The target was a bacterial addiction module toxin of the RelE/StbE family.

Target sequence: MDKVTKALKALNEYERKVAKLILEKIIRKDFSNLDIKKLKSREDIFRIRKGKIRIIYRIDKKGEVFILTIERRSDKTYKGL

Starting nanobody, numbered sequentially along the chain: QVQLVQSGGGLVQAGGSLRLSCAASVRIDDIFTMGWYRQAPGKQRELVADILDSGNIKYADSGKGRFTISRDNAKNTVYLQMNRLKPEDTAVYYCHAQRIGYRLVHAWGQGTQVTVSS

Computed backbone of the complex, before any changes:
Amino acid sequence: MDKVTKALKALNEYERKVAKLILEKIIRKDFSNLDIKKLKSREDIFRIRKGKIRIIYRIDKKGEVFILTIERRSDKTYKGL
Amino acid sequence: QVQLVQSGGGLVQAGGSLRLSCAASVRIDDIFTMGWYRQAPGKQRELVADILDSGNIKYADSGKGRFTISRDNAKNTVYLQMNRLKPEDTAVYYCHAQRIGYRLVHAWGQGTQVTVSS
């Protein structure tokens, strides 16, 4: 099972709907009304947040999207360091 | 692996109608989008319409108001109803799907010719 598919299944129903809405906006390149930040000054890696859901993704020079992580904020592994 | 099998298409007079069908030949649990693209000779492949897992639909301007996309989840099938066809709609039409995953993997149907005579 793909790691992104695993991450989606680990979310509850509400969280999964939120994650899928974020993914839809990424695919449509519709970034209005989204909390987006570049990750550690990388020009090609971004973080989107909505509620408890955080998605990290990369867009290459050709515009192809790669989903790196999907996680909820309650995960202890996220450090603001 | 997703395989997309297309049906429909053919030759029709201007003002006529055609319905295209595309079935996934294997079960697709995590299909994120399904839709239709077209390519005329010497031109780039362009979106015609797609439908997302949420049910959100997008139409390209070229077919807006004339084309209707729909999806039958029980049959893993997407349809494109094309009405009031114009010679400019002549192209090879491709079914397209994207799955959710680390890479948003694309799958394409084999293509079907639509020819609209004036």

Nothing was tested at the bench, and all structures and effects on binding are computed predictions.

## Design 1: D50P

D50P, in CDR2 of the starting nanobody, was predicted to be severely damaging. D50 had formed a salt bridge with target R28, and the mutant could not be placed reliably on the toxin. Proline removes the charge and constrains the backbone, and either effect could have been responsible. The starting sequence remained the template.

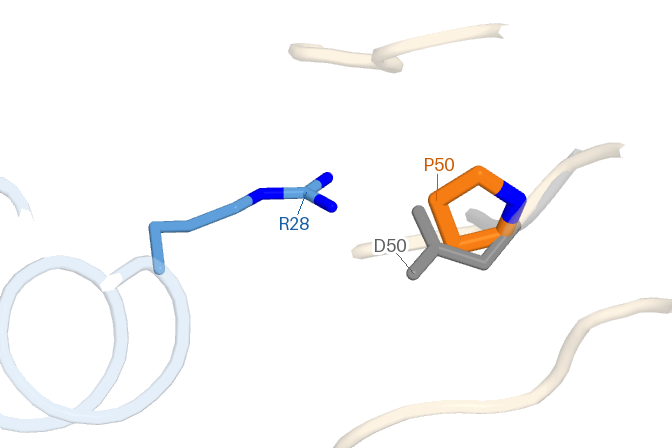
D50P beside target R28, overlaid on the template's pose, with the old side chain gray, the new one orange and target residues blue. Dashes in these pictures mark polar contacts in a single prediction; the text follows the consensus of the predictions, so the two can differ.

## Design 2: D30S, D53H and G101H

The calculation disfavored D30S, D53H and G101H, made together across the three CDRs. D30 had lacked a consistent partner, D53 had paired with target K20, and G101 had grazed target D2, V4 and I67. No dependable binding mode emerged, and the loss could not be assigned to any one mutation.

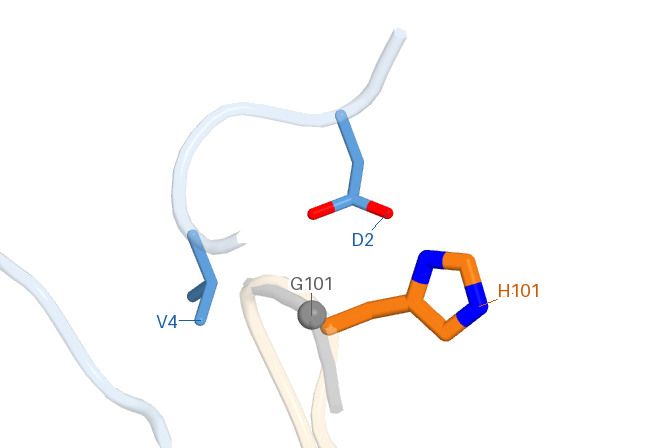
G101H with target D2 and V4.

## Design 3: Y102H

Y102H, in CDR3, was predicted to be tolerated, with no gain to warrant a new template. The tyrosine had rested against target L68 and hydrogen-bonded through its backbone to target D2, whereas histidine only brushed D2. Those tyrosine contacts therefore appeared dispensable in this setting.

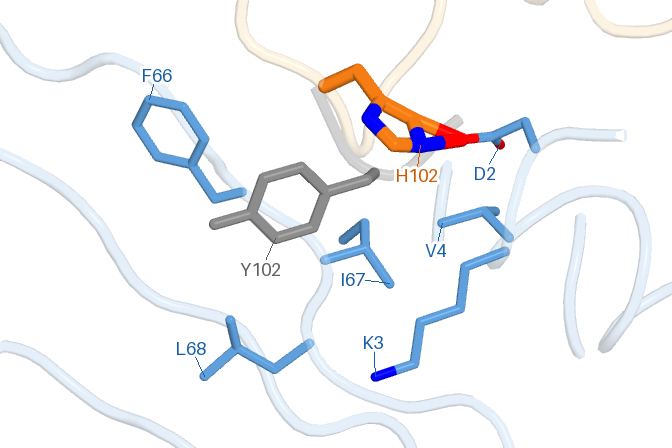
Y102H with target D2, K3, V4 and F66 to L68.

## Design 4: F32Q

F32Q, in CDR1, was computed to be favorable and became the template. Phenylalanine had lain across target L23, E24 and I27, of which glutamine retained only I27. Elsewhere, binder R99 gained a salt bridge and binder R103 a backbone hydrogen bond, both to target D2, while binder D53 lost its pairing with target K20. Giving up the ring may have let CDR3 settle more effectively against D2.

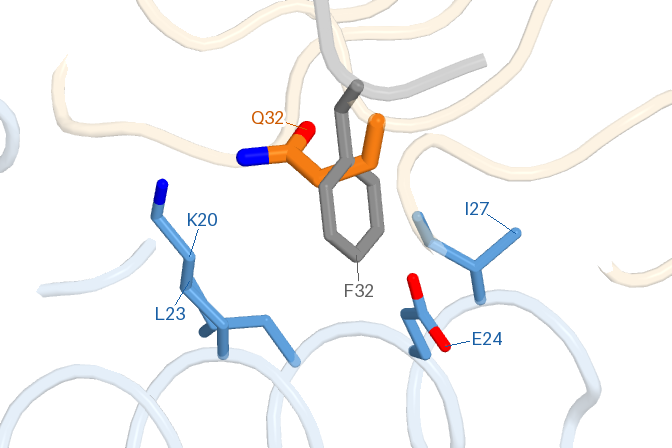
F32Q with target K20, L23, E24 and I27.

## Design 5: R99S

On the F32Q template, the CDR3 mutation R99S was disfavored by the calculation. Arginine had leaned against target D2 and paired with its carboxylate. Serine, short and neutral, kept no lasting contact, and the backbone bond from binder R103 to D2 also disappeared. The salt bridge thus seemed to help position the surrounding loop.

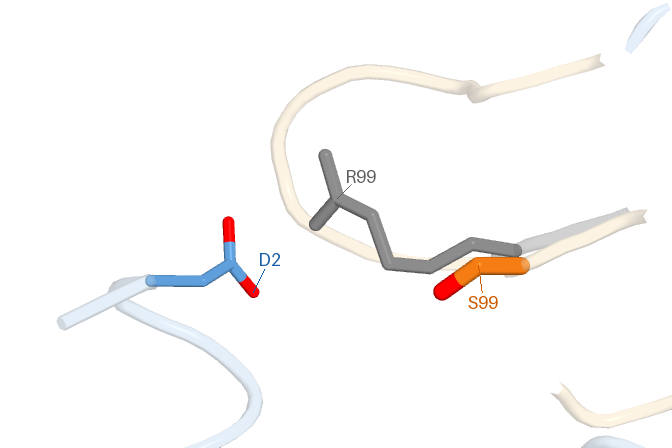
R99S with target D2.

## Design 6: I100H, Y102Q and R103N

Together, the CDR3 mutations I100H, Y102Q and R103N were computed to be unfavorable. I100 had occupied a hydrophobic patch of target L23, I26, I27 and I67, but histidine reached only I27. Q102 stayed against target K3 and exchanged a backbone bond to target D2 for one to I67, while N103 disengaged. Binder R99 and H106 also lost their bonds to target D2 and E64, respectively. Poorer nonpolar packing was a plausible cause, though not an isolated one.

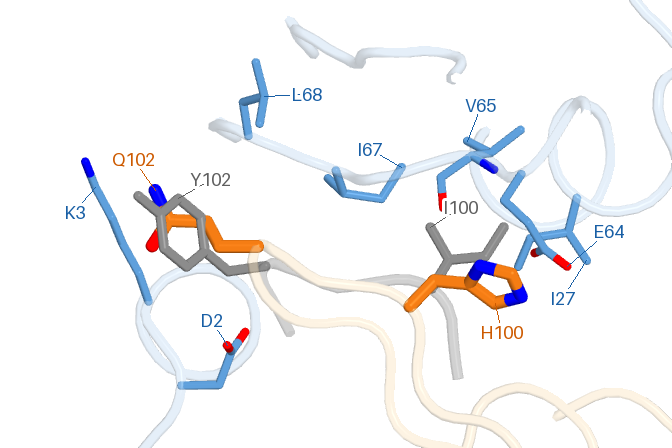
Y102Q and I100H with target residues including D2, K3, I27 and I67.

## Design 7: T33L

T33L, in CDR1, was predicted to be neutral, and the template was unchanged. Leucine settled against target I27, which threonine had only skimmed, but binder Y102 and R103 lost their backbone bonds to target D2. Better packing in one loop may have been offset in another.

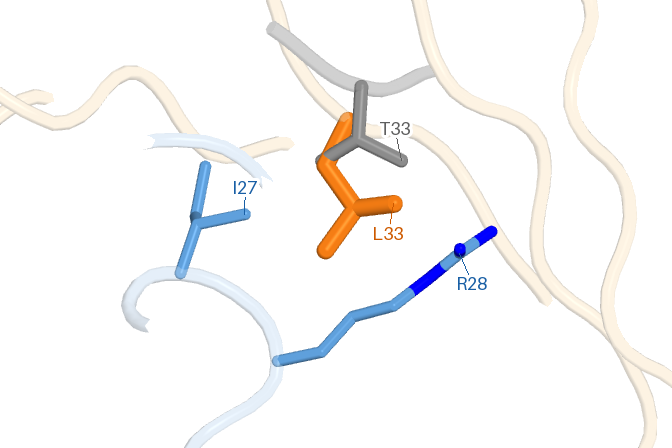
T33L with target I27 and R28.

## Design 8: H106G

The calculation strongly disfavored H106G, near the end of CDR3. Histidine had hydrogen-bonded to target E64, and with glycine the binder's placement became uncertain. Both the missing bond and the added backbone flexibility may have contributed.

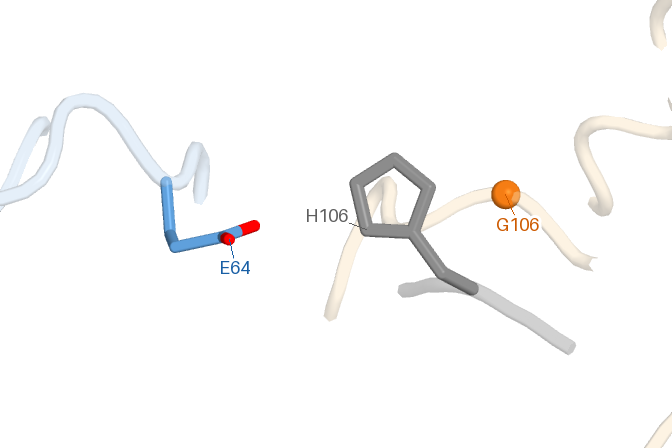
H106G with target E64.

## Design 9: L52D

L52D, in CDR2, was computed to be highly unfavorable. Leucine had nestled against target E24 and R28, whose side chains offer nonpolar stems as well as charged tips. The mutant yielded no credible complex. Aspartate would cover those stems poorly and bring a negative charge near E24.

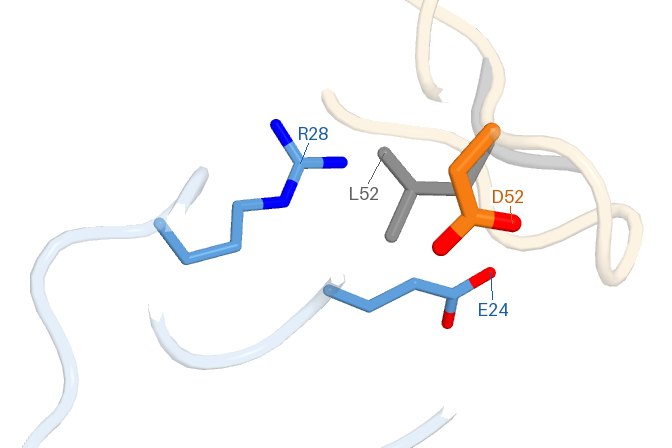
L52D with target E24 and R28, overlaid on the template's pose.

## Design 10: V105K

V105K, in CDR3, was predicted to be damaging. Neither side chain engaged the toxin consistently, yet the binder shifted. Binder I100 moved off target I27 toward L8 and K20, and binder T33 came to rest on I27. The salt bridge from binder R99 to target D2 was lost, as was the backbone bond between binder G101 and target I67. The effect appeared indirect, perhaps arising from the shape of the loop.

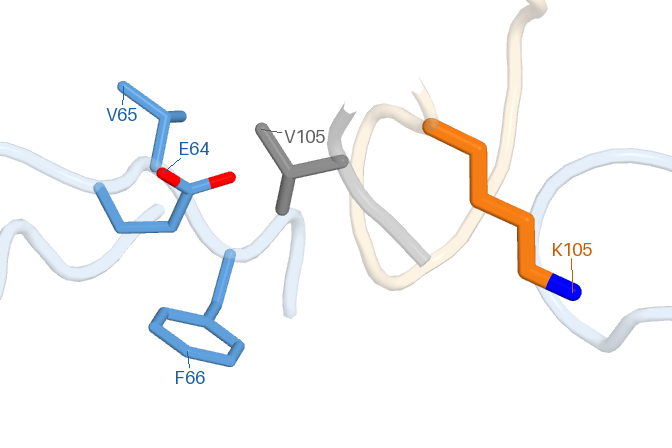
V105K with target E64, V65 and F66.

## Design 11: S54K

The CDR2 mutation S54K was heavily disfavored by the calculation. Serine had hydrogen-bonded to target E24 through both its hydroxyl and its backbone, and the lysine design had no well-defined docking position. Although lysine complements glutamate in charge, it was probably too long to reproduce this close-range arrangement.

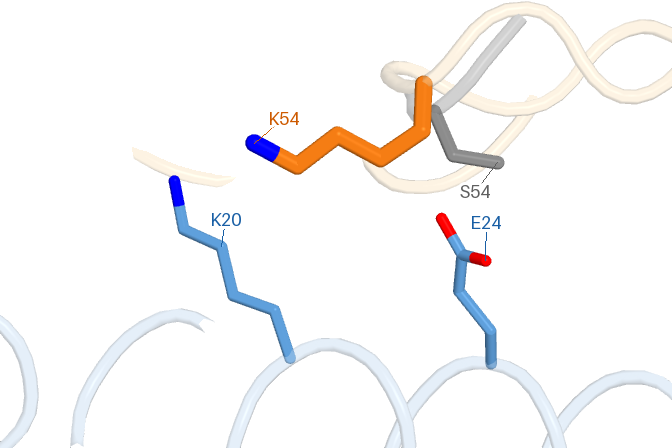
S54K with target K20 and E24, overlaid on the template's pose.

## Design 12: D50W, Q98M and I100W

D50W in CDR2, combined with Q98M and I100W in CDR3, was computed to be unfavorable. The binder adopted a different pose, with W50 against target K20 instead of paired with R28. Position 98, formerly at the fringe of target I27, met L23 and E24. W100 spread over target L8, R16, A19, K20 and L23, abandoning I26, I27 and I67. The new contacts apparently did not compensate for the old ones, although the individual mutations could not be judged.

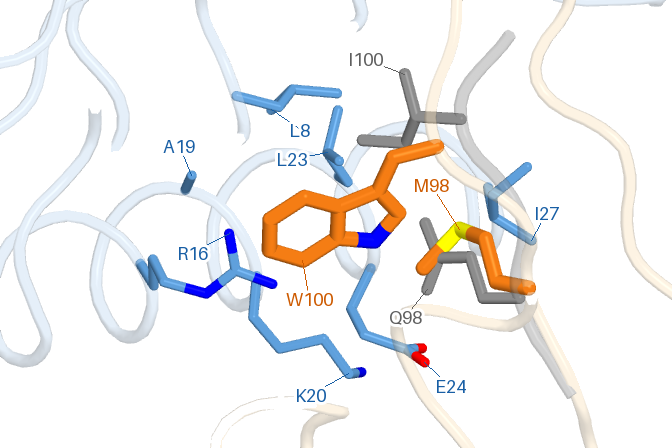
I100W and Q98M with target residues including L8, K20, L23 and E24, the template overlaid on the new pose.

## Design 13: G101D

G101D, in CDR3, was predicted to be very damaging. Glycine had joined target I67 in a hydrogen bond between main chains. Aspartate instead bonded to the backbone of target K3 and pressed against the similarly charged D2, to which binder Y102 and R103 lost their backbone bonds. Binder D53 regained target K20 and R103 met target F66, but repulsion and crowding probably outweighed these additions.

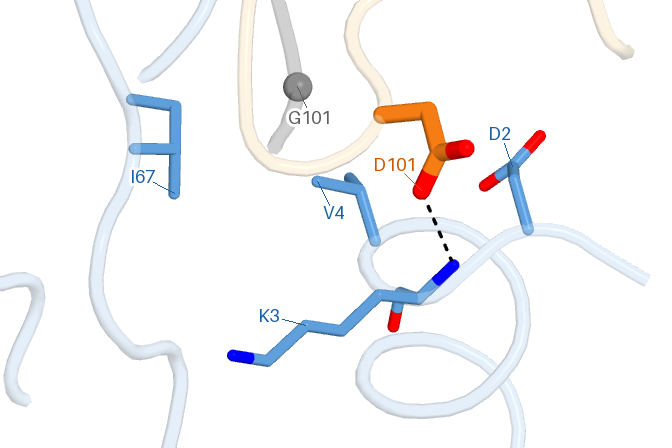
G101D with target D2, K3, V4 and I67.

## Design 14: I100E

The calculation weighed heavily against I100E, in CDR3. Isoleucine had fitted among target L23, I26, I27 and I67, and the glutamate design could not be docked with confidence. Burying a carboxylate there would strip away its water without supplying a counter-charge, a likely reason for the result.

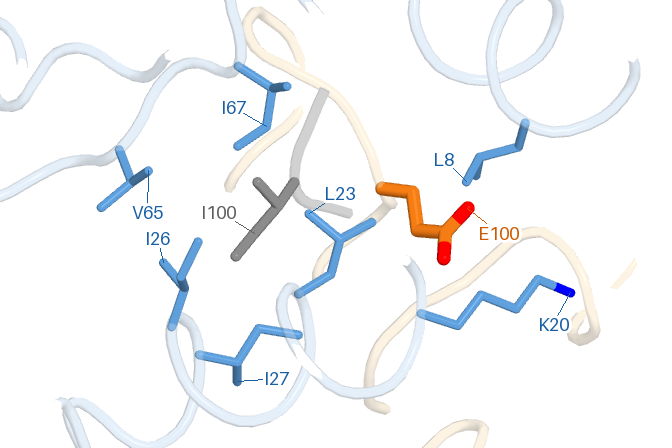
I100E with target residues including L23, I26, I27 and I67, overlaid on the template's pose.

## Design 15: L52H

L52H, in CDR2, was computed to be strongly unfavorable. Leucine's seat against target E24 and R28 gave way to an unresolved binding mode. Since both a polar ring and an acid had fared badly here, the site seemed to depend on leucine's nonpolar surface and shape.

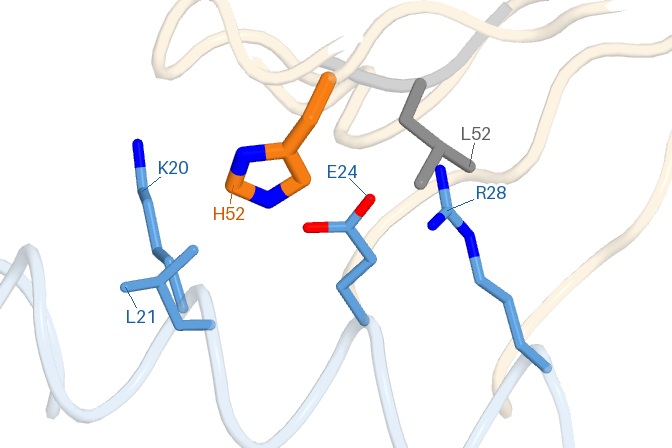
L52H with target K20, L21, E24 and R28.

## Design 16: T33L, N56S and K58R

T33L in CDR1, with N56S and K58R in CDR2, was predicted to be advantageous, and all three joined F32Q in the template. They converged on target R28. L33 covered it along with target I27, and S56 bonded to it through backbone and side chain where asparagine had made only glancing contact. R58 lay against R28 as lysine had, despite their like charges. Binder R103 lost its backbone bond to target D2. Because T33L alone had been neutral, the gain presumably required at least one of the CDR2 mutations.

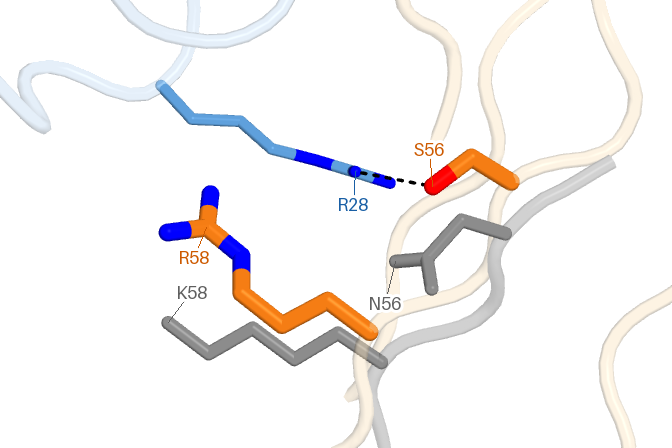
K58R and N56S with target R28.

## Design 17: L104P

The calculation strongly favored L104P, in CDR3, and it was added to the template. Proline lay against target E64 and F66 just as leucine had, while binder R103 recovered its backbone bond to target D2. With the local partners unchanged, the benefit may have come from proline holding the loop in a conformation suited to the toxin.

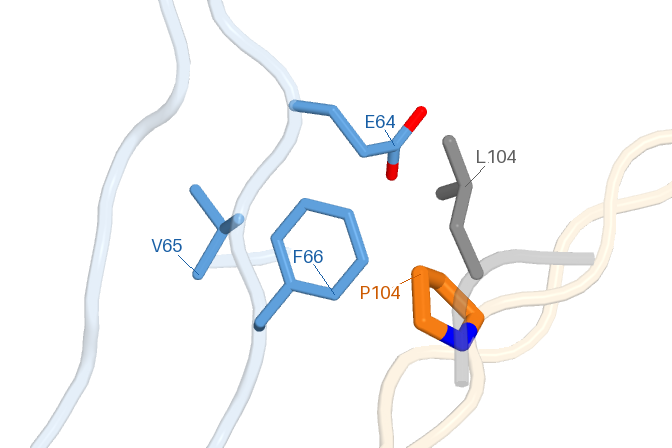
L104P with target E64, V65 and F66.

## Design 18: R103N

R103N, in CDR3, was predicted to be tolerated but brought no improvement, so it was not retained. Asparagine made the same backbone hydrogen bond to target D2 as arginine. A contact made by the main chain can survive a change of side chain, which probably explained the indifference.

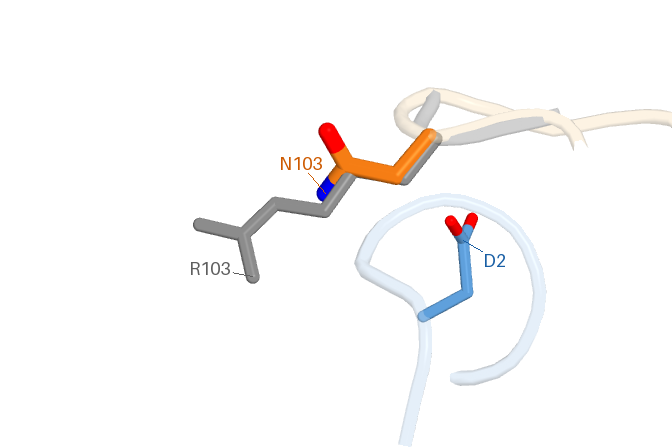
R103N with target D2.

## Design 19: L52F, Y102I and P104K

L52F in CDR2, with Y102I and P104K in CDR3, was computed to be highly unfavorable. F52 added target I27 to E24 and R28, and K104 added a salt bridge to target E64 while staying against F66. I102 kept target K3 but lost L68 and the backbone bond to D2. Binder L33, R99 and I100 lost packing against target I27, D2 and I26, respectively. Removing the proline may have loosened CDR3, but the three effects were not separated.

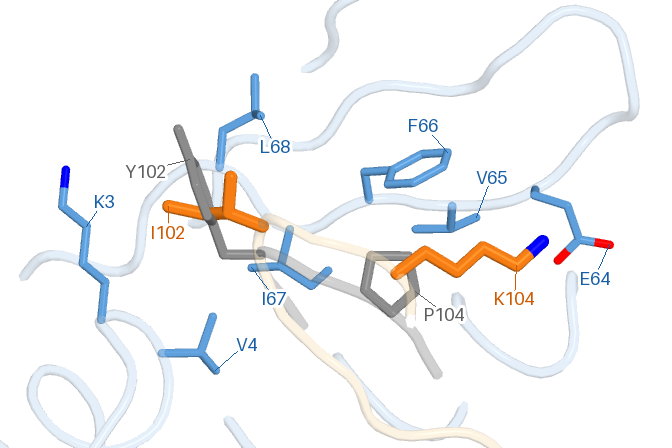
Y102I and P104K with target K3, V4 and E64 to L68.

## What the predictions favored

Design 17 was the best overall, carrying F32Q, T33L, N56S, K58R and L104P. It had a confidently modelled interface and was predicted to be far more favorable than the starting nanobody.

Final sequence: QVQLVQSGGGLVQAGGSLRLSCAASVRIDDIQLMGWYRQAPGKQRELVADILDSGSIRYADSGKGRFTISRDNAKNTVYLQMNRLKPEDTAVYYCHAQRIGYRPVHAWGQGTQVTVSS

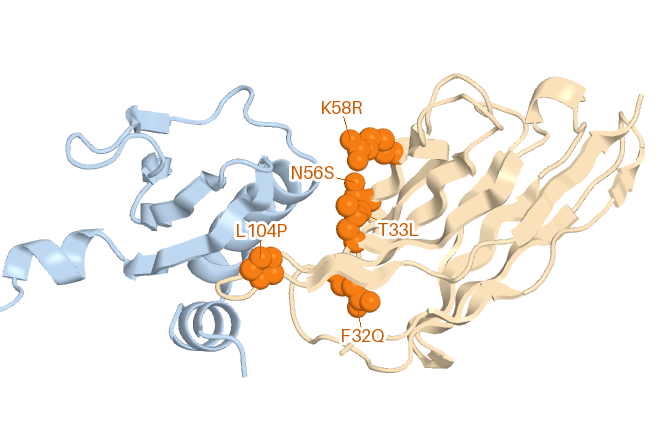
The final complex, with the target pale blue, the binder pale orange and side chains that differ from the start as orange spheres.

Along the target's helix, the predictions favored an aliphatic binder I100 in the patch formed by L23, I26 and I27 with the neighboring strand's I67. Target E24 and R28 called for both packing and polar partners: binder L52 against their side chains, a small hydrogen-bonding S54 at E24, and an acidic D50 at R28. Binder L33, S56 and R58 were favored around R28 as a group, and glutamine was preferred to phenylalanine at binder position 32.

At the target's strand and N-terminus, the calculation favored a CDR3 with a basic R99 paired to target D2, a compact G101 bonded to the backbone of target I67, a rigid P104 against target E64 and F66, and H106 bonded to E64. Binder positions 102 and 103 were more permissive, accepting histidine and asparagine, respectively.

The changes to avoid, by these predictions, were acids at binder positions 100 and 101, polar replacements for L52, proline at 50, lysine at 54 or 105, and truncation of R99 or H106. Added bulk or a new salt bridge did not ensure a predicted gain when the established contacts of CDR3 were disturbed.